# A minibinder against naphthalene 1,2-dioxygenase

The starting design is an 86-residue minibinder that sets its helices 4 and 5 against naphthalene 1,2-dioxygenase from Betaproteobacteria. The target sequence used here may be a single domain of that protein.

Target: MSNWIDVAAEADLFEGAGIAVAPEGQDIAVFKLEDGVYAINNLCSHGNAKLCDGFVEGHNVECPFHQAMFDVRDGSVSCGPATEPAKSWPVKIEDGRVYLDLAV

Starting design: QSVVERLRRARSDEERRRIVVRWALDNGASPRDSREVARAIVDFRHGRASVRELQVAIQRVFKRISSPRGRDELRAIHRQVMIEAQ

The two are predicted to dock like this:
Amino acid sequence: MSNWIDVAAEADLFEGAGIAVAPEGQDIAVFKLEDGVYAINNLCSHGNAKLCDGFVEGHNVECPFHQAMFDVRDGSVSCGPATEPAKSWPVKIEDGRVYLDLAV
Amino acid sequence: QSVVERLRRARSDEERRRIVVRWALDNGASPRDSREVARAIVDFRHGRASVRELQVAIQRVFKRISSPRGRDELRAIHRQVMIEAQ
């Protein structure tokens, strides 16, 4: 089953940066990369860092206050002190809008 | 001295801008992108620019940097700027 929720205009995305969206009260980071648009949990385990504010290189984002890096495509830990992957959500773009599947 | 250490020791926004512009030019950024990232860093420090504006300016410079050292230094600059704004 799927639950596609409209979270942003595609025009609000910038390649190499993240934005925060809050569908159903969740804090989710959406990243536009060269090859696609991806969504992962926005909160670092310490609760004071937002991954949408992190440095993006390739498919990775670095936590702005910790050197943990996550692959934004699936939330897996790429390097650094993080031990748990970030949850990820399927993304689709339709008619200039960004949707996340919150059934995942 | 690293660029981050020089930025930490800077006593004025003018000095911070000069440090960032010189660093960015030395690492291959255009004069325009070098001035824009320096402005974004200072404006973000004072709450006049959003984190998105900072990220956009940083990414324009990043696209011009081919050396691993320059890329690592820009990542360190971004992290330091975020830490100082906390």

Helix 4 lies along the target's D12 to A17 stretch and its C52 to E57 segment. Helix 5 shares that segment and extends to the target's E62, P64, F65 and Q67. All structures and binding outcomes here come from computation, not from measurement.

Each mutant is made from and compared with the reference, meaning the best design so far.

## Helix 5 at the target's F65 loop

If the binder takes on I83L, its predicted engagement with the target will likely be preserved. Isoleucine and leucine both rest against the target's F65, which suggests that this ring accepts either hydrophobic shape. The starting design remains the reference.

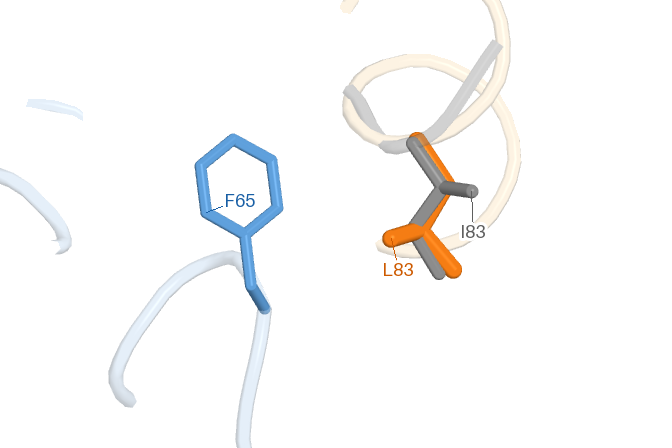
I83L beside the target's F65, with the old side chain in gray, the new one in orange and the target in blue. Only one of the repeated predictions is pictured each time, with dashes for its possible hydrogen bonds; the text counts only contacts that most of the models share.

M82Q is predicted to leave the binder holding the target far less tightly, and is dropped. M82 lies against the target's D53, P64 and F65, whereas the mutant cannot be placed reliably. Glutamine has a similar length, so the likely problem is a polar amide facing nonpolar proline and phenylalanine rings.

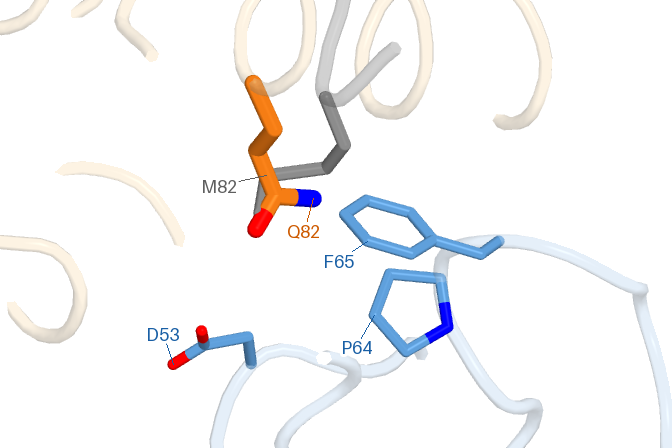
M82Q with the target's D53, P64 and F65.

## Helix 4 at the target's F14 loop

The Q59N mutant's computed affinity sinks far below that of the reference, which stays unchanged. Q59 contacts the target's G16 and hydrogen bonds to the backbone of the target's V56. N59 only grazes G16, although the binder's R52 picks up the target's I19. Asparagine is one methylene shorter and apparently cannot span the gap.

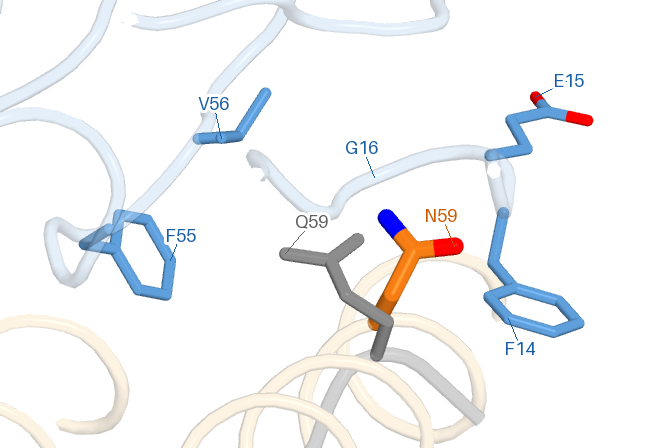
Q59N with the target's F14, E15, G16, F55 and V56.

With R52F, the binder's engagement is expected to be enhanced. R52 touches the target's F14 and hydrogen bonds to the backbone of its D12. F52 gives up that bond, keeps F14 and adds the target's A17 and I19. An aromatic ring plausibly covers this nonpolar patch better than a charged side chain does. This mutant becomes the reference.

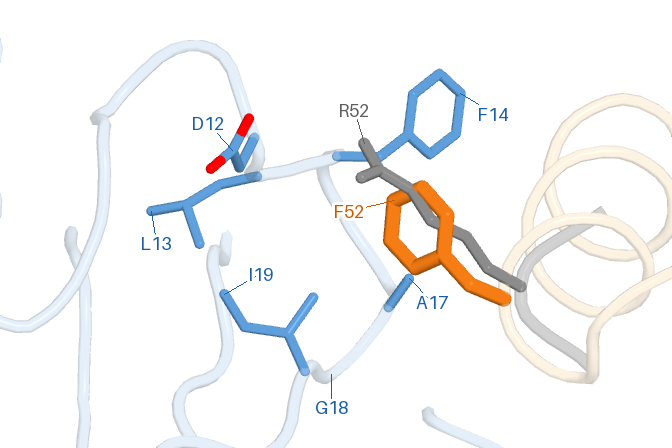
R52F with the target's D12, F14, A17 and I19.

Q59R probably leaves the modelled binding about as tight as before, and is not kept. In this reference, Q59 hydrogen bonds to the target backbone at G16 and V56. Arginine loses those bonds but still lies against G16 and also reaches the target's F14. Taken with Q59N, this suggests that reach matters more here than the amide itself.

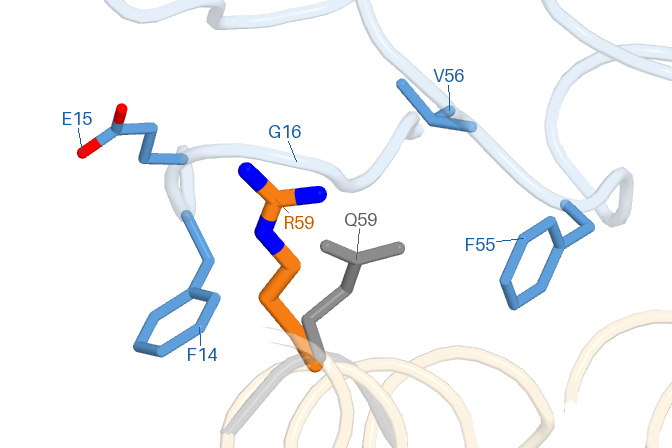
Q59R with the target's F14, G16 and V56.

The F52K mutant's predicted affinity falls below the reference, so F52 stays. Lysine keeps the target's F14 and I19 but loses A17, while forming hydrogen bonds to the target backbone at G18 and C52 and a salt bridge with D53. The binder's Q55 also gains the target's A17, and its R79 gains the target's F65 and H66. The added polar bonds may not repay the cost of stripping water from a charge.

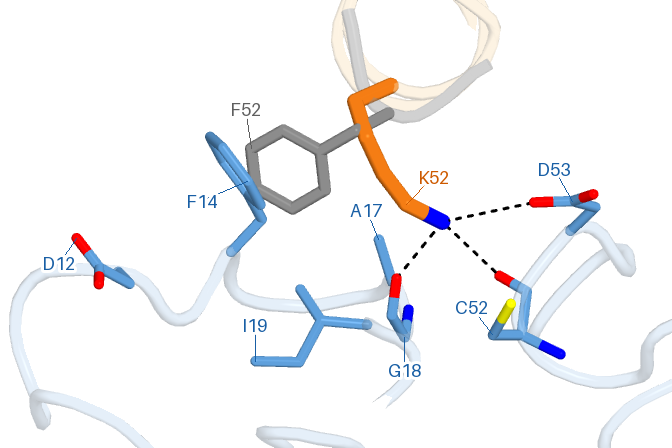
F52K with the target's F14, A17, G18, I19, C52 and D53.

## Helix 5 near the target's Q67

If the binder takes on R79E, its modelled engagement will likely be severely impaired. In this reference R79 leans on the target's Q67, and the mutant yields no dependable complex. The target's E62, which pairs with R79 in the starting design, may repel the new carboxylate. The mutation is dropped.

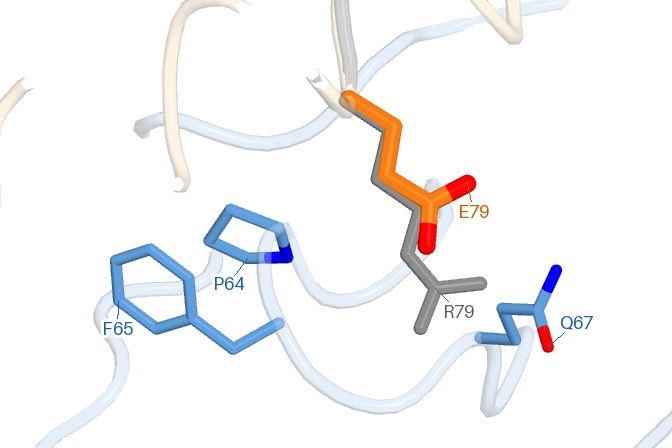
R79E laid onto the reference's pose, with the target's P64, F65 and Q67.

R79T is expected to leave the binder attached about as tightly as the reference. Threonine gives up the target's Q67 and only brushes P64. The binder's L74 also loses the target's F55, and its M82 loses the target's D53. These losses do not explain the level outcome, but arginine seems dispensable in this background. The reference keeps R79.

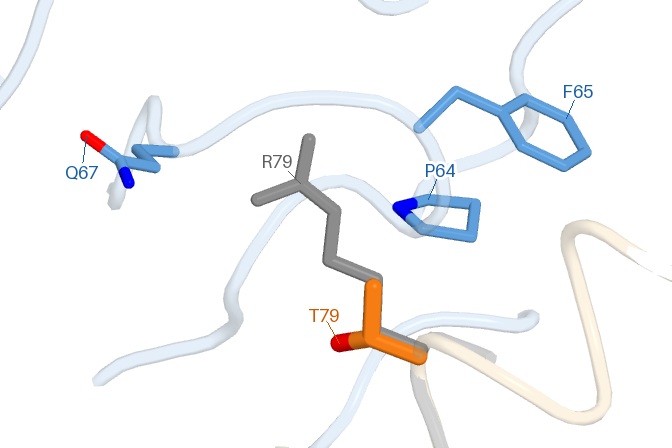
R79T with the target's P64, F65 and Q67.

## The valines of helix 4

The V56Y mutant's computed affinity drops far below the reference. The binder's V56 sits against the target's F14, and with tyrosine there is no trustworthy bound arrangement to inspect. The much larger ring probably lacks room between helix and loop. Valine stays.

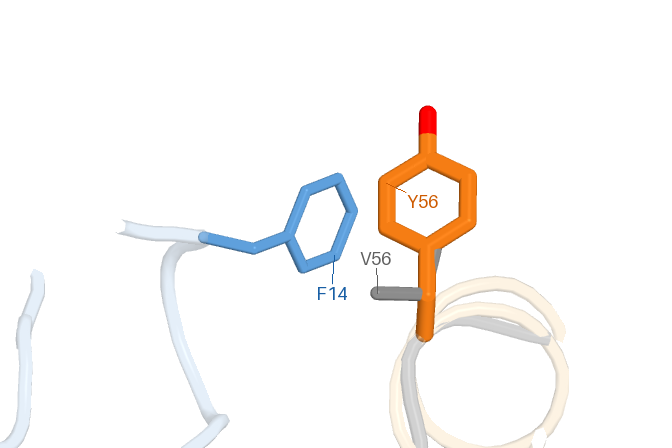
V56Y laid onto the reference's pose, beside the target's F14.

If the binder takes on V51M, its engagement is predicted to be impaired, so V51 also stays. Both side chains touch the target's D53, and the contacts do not account for the difference. One possibility is that flexible methionine costs more to hold in place while gaining no new partner.

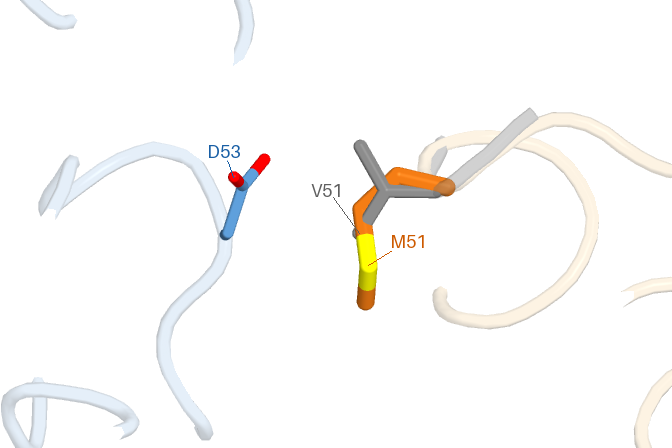
V51M beside the target's D53.

## Over the target's F55 and E57 strand

F62L is predicted to leave the binder gripping the target more tightly. F62 contacts the target's F55 and E57, while L62 keeps only F55. The binder's R71 now settles against E57, and its Q55 against the target's A17. The smaller side chain may preserve the useful hydrophobic contact while letting its neighbours seat better. The reference now carries R52F and F62L.

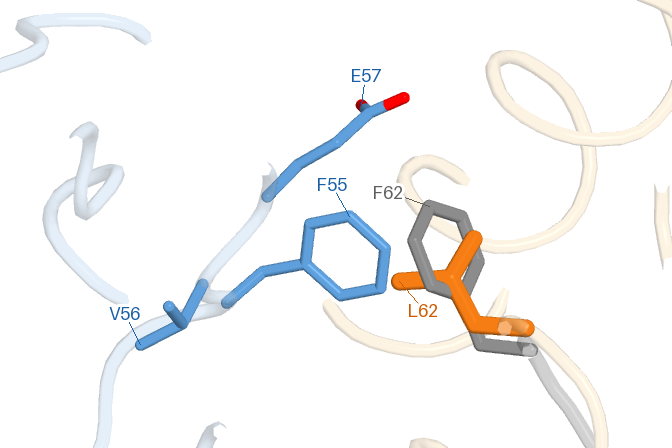
F62L with the target's F55, V56 and E57.

The R75L mutant's expected affinity sinks far below the new reference. R75 lies against the target's F55 and E62 and forms salt bridges with its E57 and E62. With leucine, no reliable binding position emerges. Leucine is shorter and uncharged, so losing the partner for these acidic residues is the likely cause. R75 is retained.

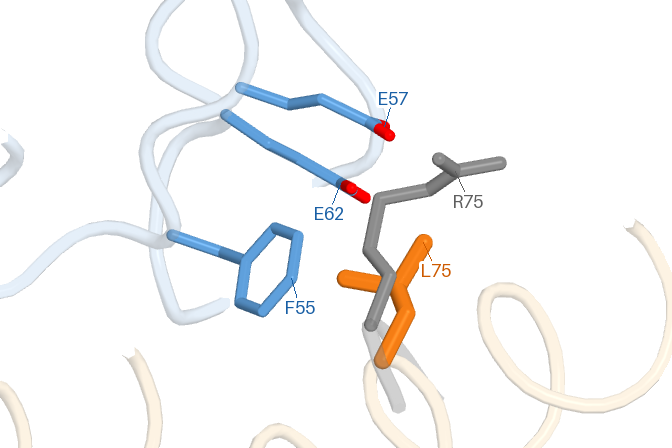
R75L with the target's F55, E57 and E62.

## The F14 and E62 sides of the site

If the binder takes on F52K with L62 in place, its computed engagement will likely be preserved. Lysine keeps the target's F14, loses A17 and I19, and hydrogen bonds to the G18 backbone. The binder's I83 gains the target's F65, while its R75 loses the salt bridge to E57. The same mutation is unfavorable before F62L, so its effect appears to depend on background, in a way the contacts do not clarify. The reference keeps F52.

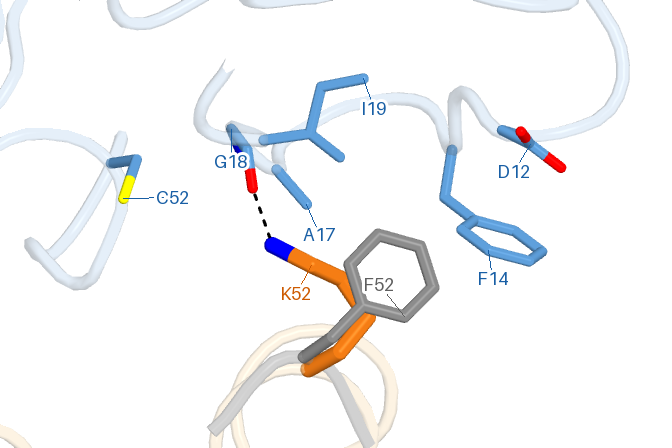
F52K with the target's F14, A17, G18 and I19.

R79I probably leaves the modelled binding less tight, and is dropped. In this reference R79 forms a salt bridge with the target's E62 as well as touching Q67, whereas isoleucine only skims E62 and P64. That bridge is absent from the reference used for R79T, which may explain the different outcomes, though side chain and background both differ.

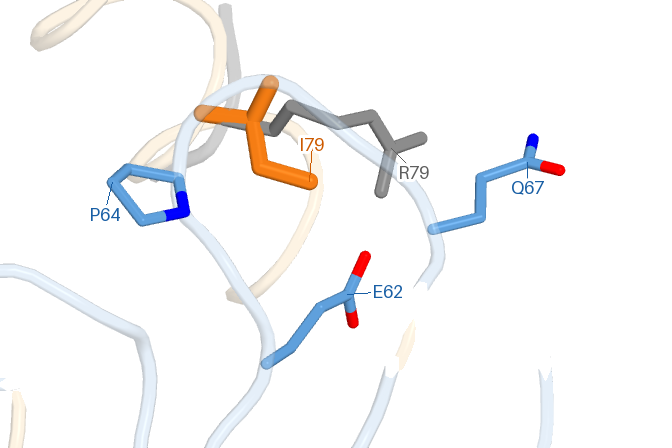
R79I with the target's E62, P64 and Q67.

## Helix 4 at the backbone around the target's D53

The Q55N mutant's predicted affinity rises above the reference. Q55 contacts the target's A17 and D53 and hydrogen bonds to its backbone at C52 and G54. N55 keeps A17 and bonds to the D53 backbone instead. The shorter amide may fit this spacing better, with less flexibility to lose on binding. Q55N joins the reference.

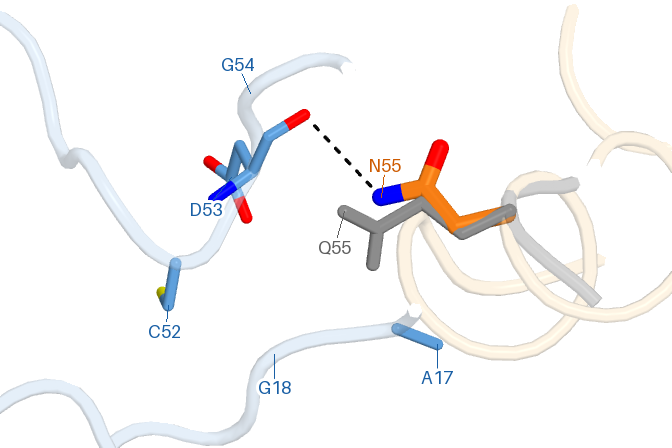
Q55N with the target's A17, C52, D53 and G54.

## The binder's N-terminus

With Q1M, engagement is expected to be preserved. Neither residue makes a lasting contact with the target from this loop position, consistent with the level outcome. The mutation is not kept.

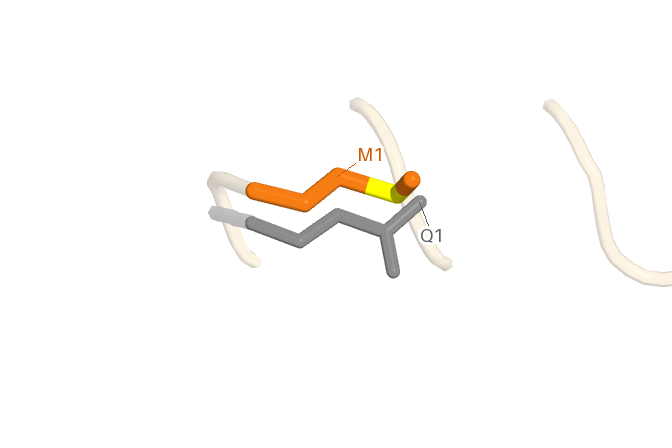
Q1M, with no target residue close enough to be drawn.

## The interface as a whole

The best design carries R52F, Q55N and F62L. It is predicted to bind far better than the starting design, and its interface is modelled with confidence.

Final design: QSVVERLRRARSDEERRRIVVRWALDNGASPRDSREVARAIVDFRHGRASVFELNVAIQRVLKRISSPRGRDELRAIHRQVMIEAQ

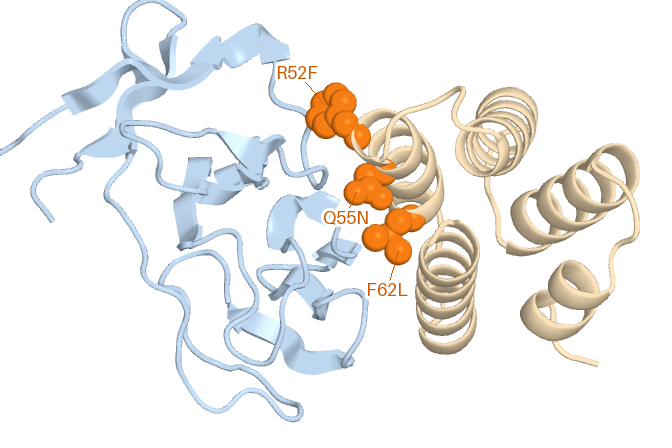
The final complex, with the target in pale blue, the binder in pale orange and the side chains that differ from the start as orange spheres.

On binder helix 4, the predictions favor phenylalanine at 52 over the target's F14, A17 and I19, although lysine matches it in one background. They favor asparagine at 55 for bonding to the target backbone, leucine at 62 against the target's F55, and a long side chain such as glutamine or arginine at 59. Compact valines suit positions 51 and 56.

On binder helix 5, they favor arginine at 75 to pair with the target's E57 and E62, and methionine at 82 beside the target's P64. Arginine is the safest choice at 79, with threonine tolerated in one background, while position 83 accepts isoleucine or leucine.

The changes the predictions most strongly disfavor are a bulky ring at binder position 56, a shortened side chain at 59, a hydrophobic replacement at 75, a negative charge at 79 and a polar amide at 82.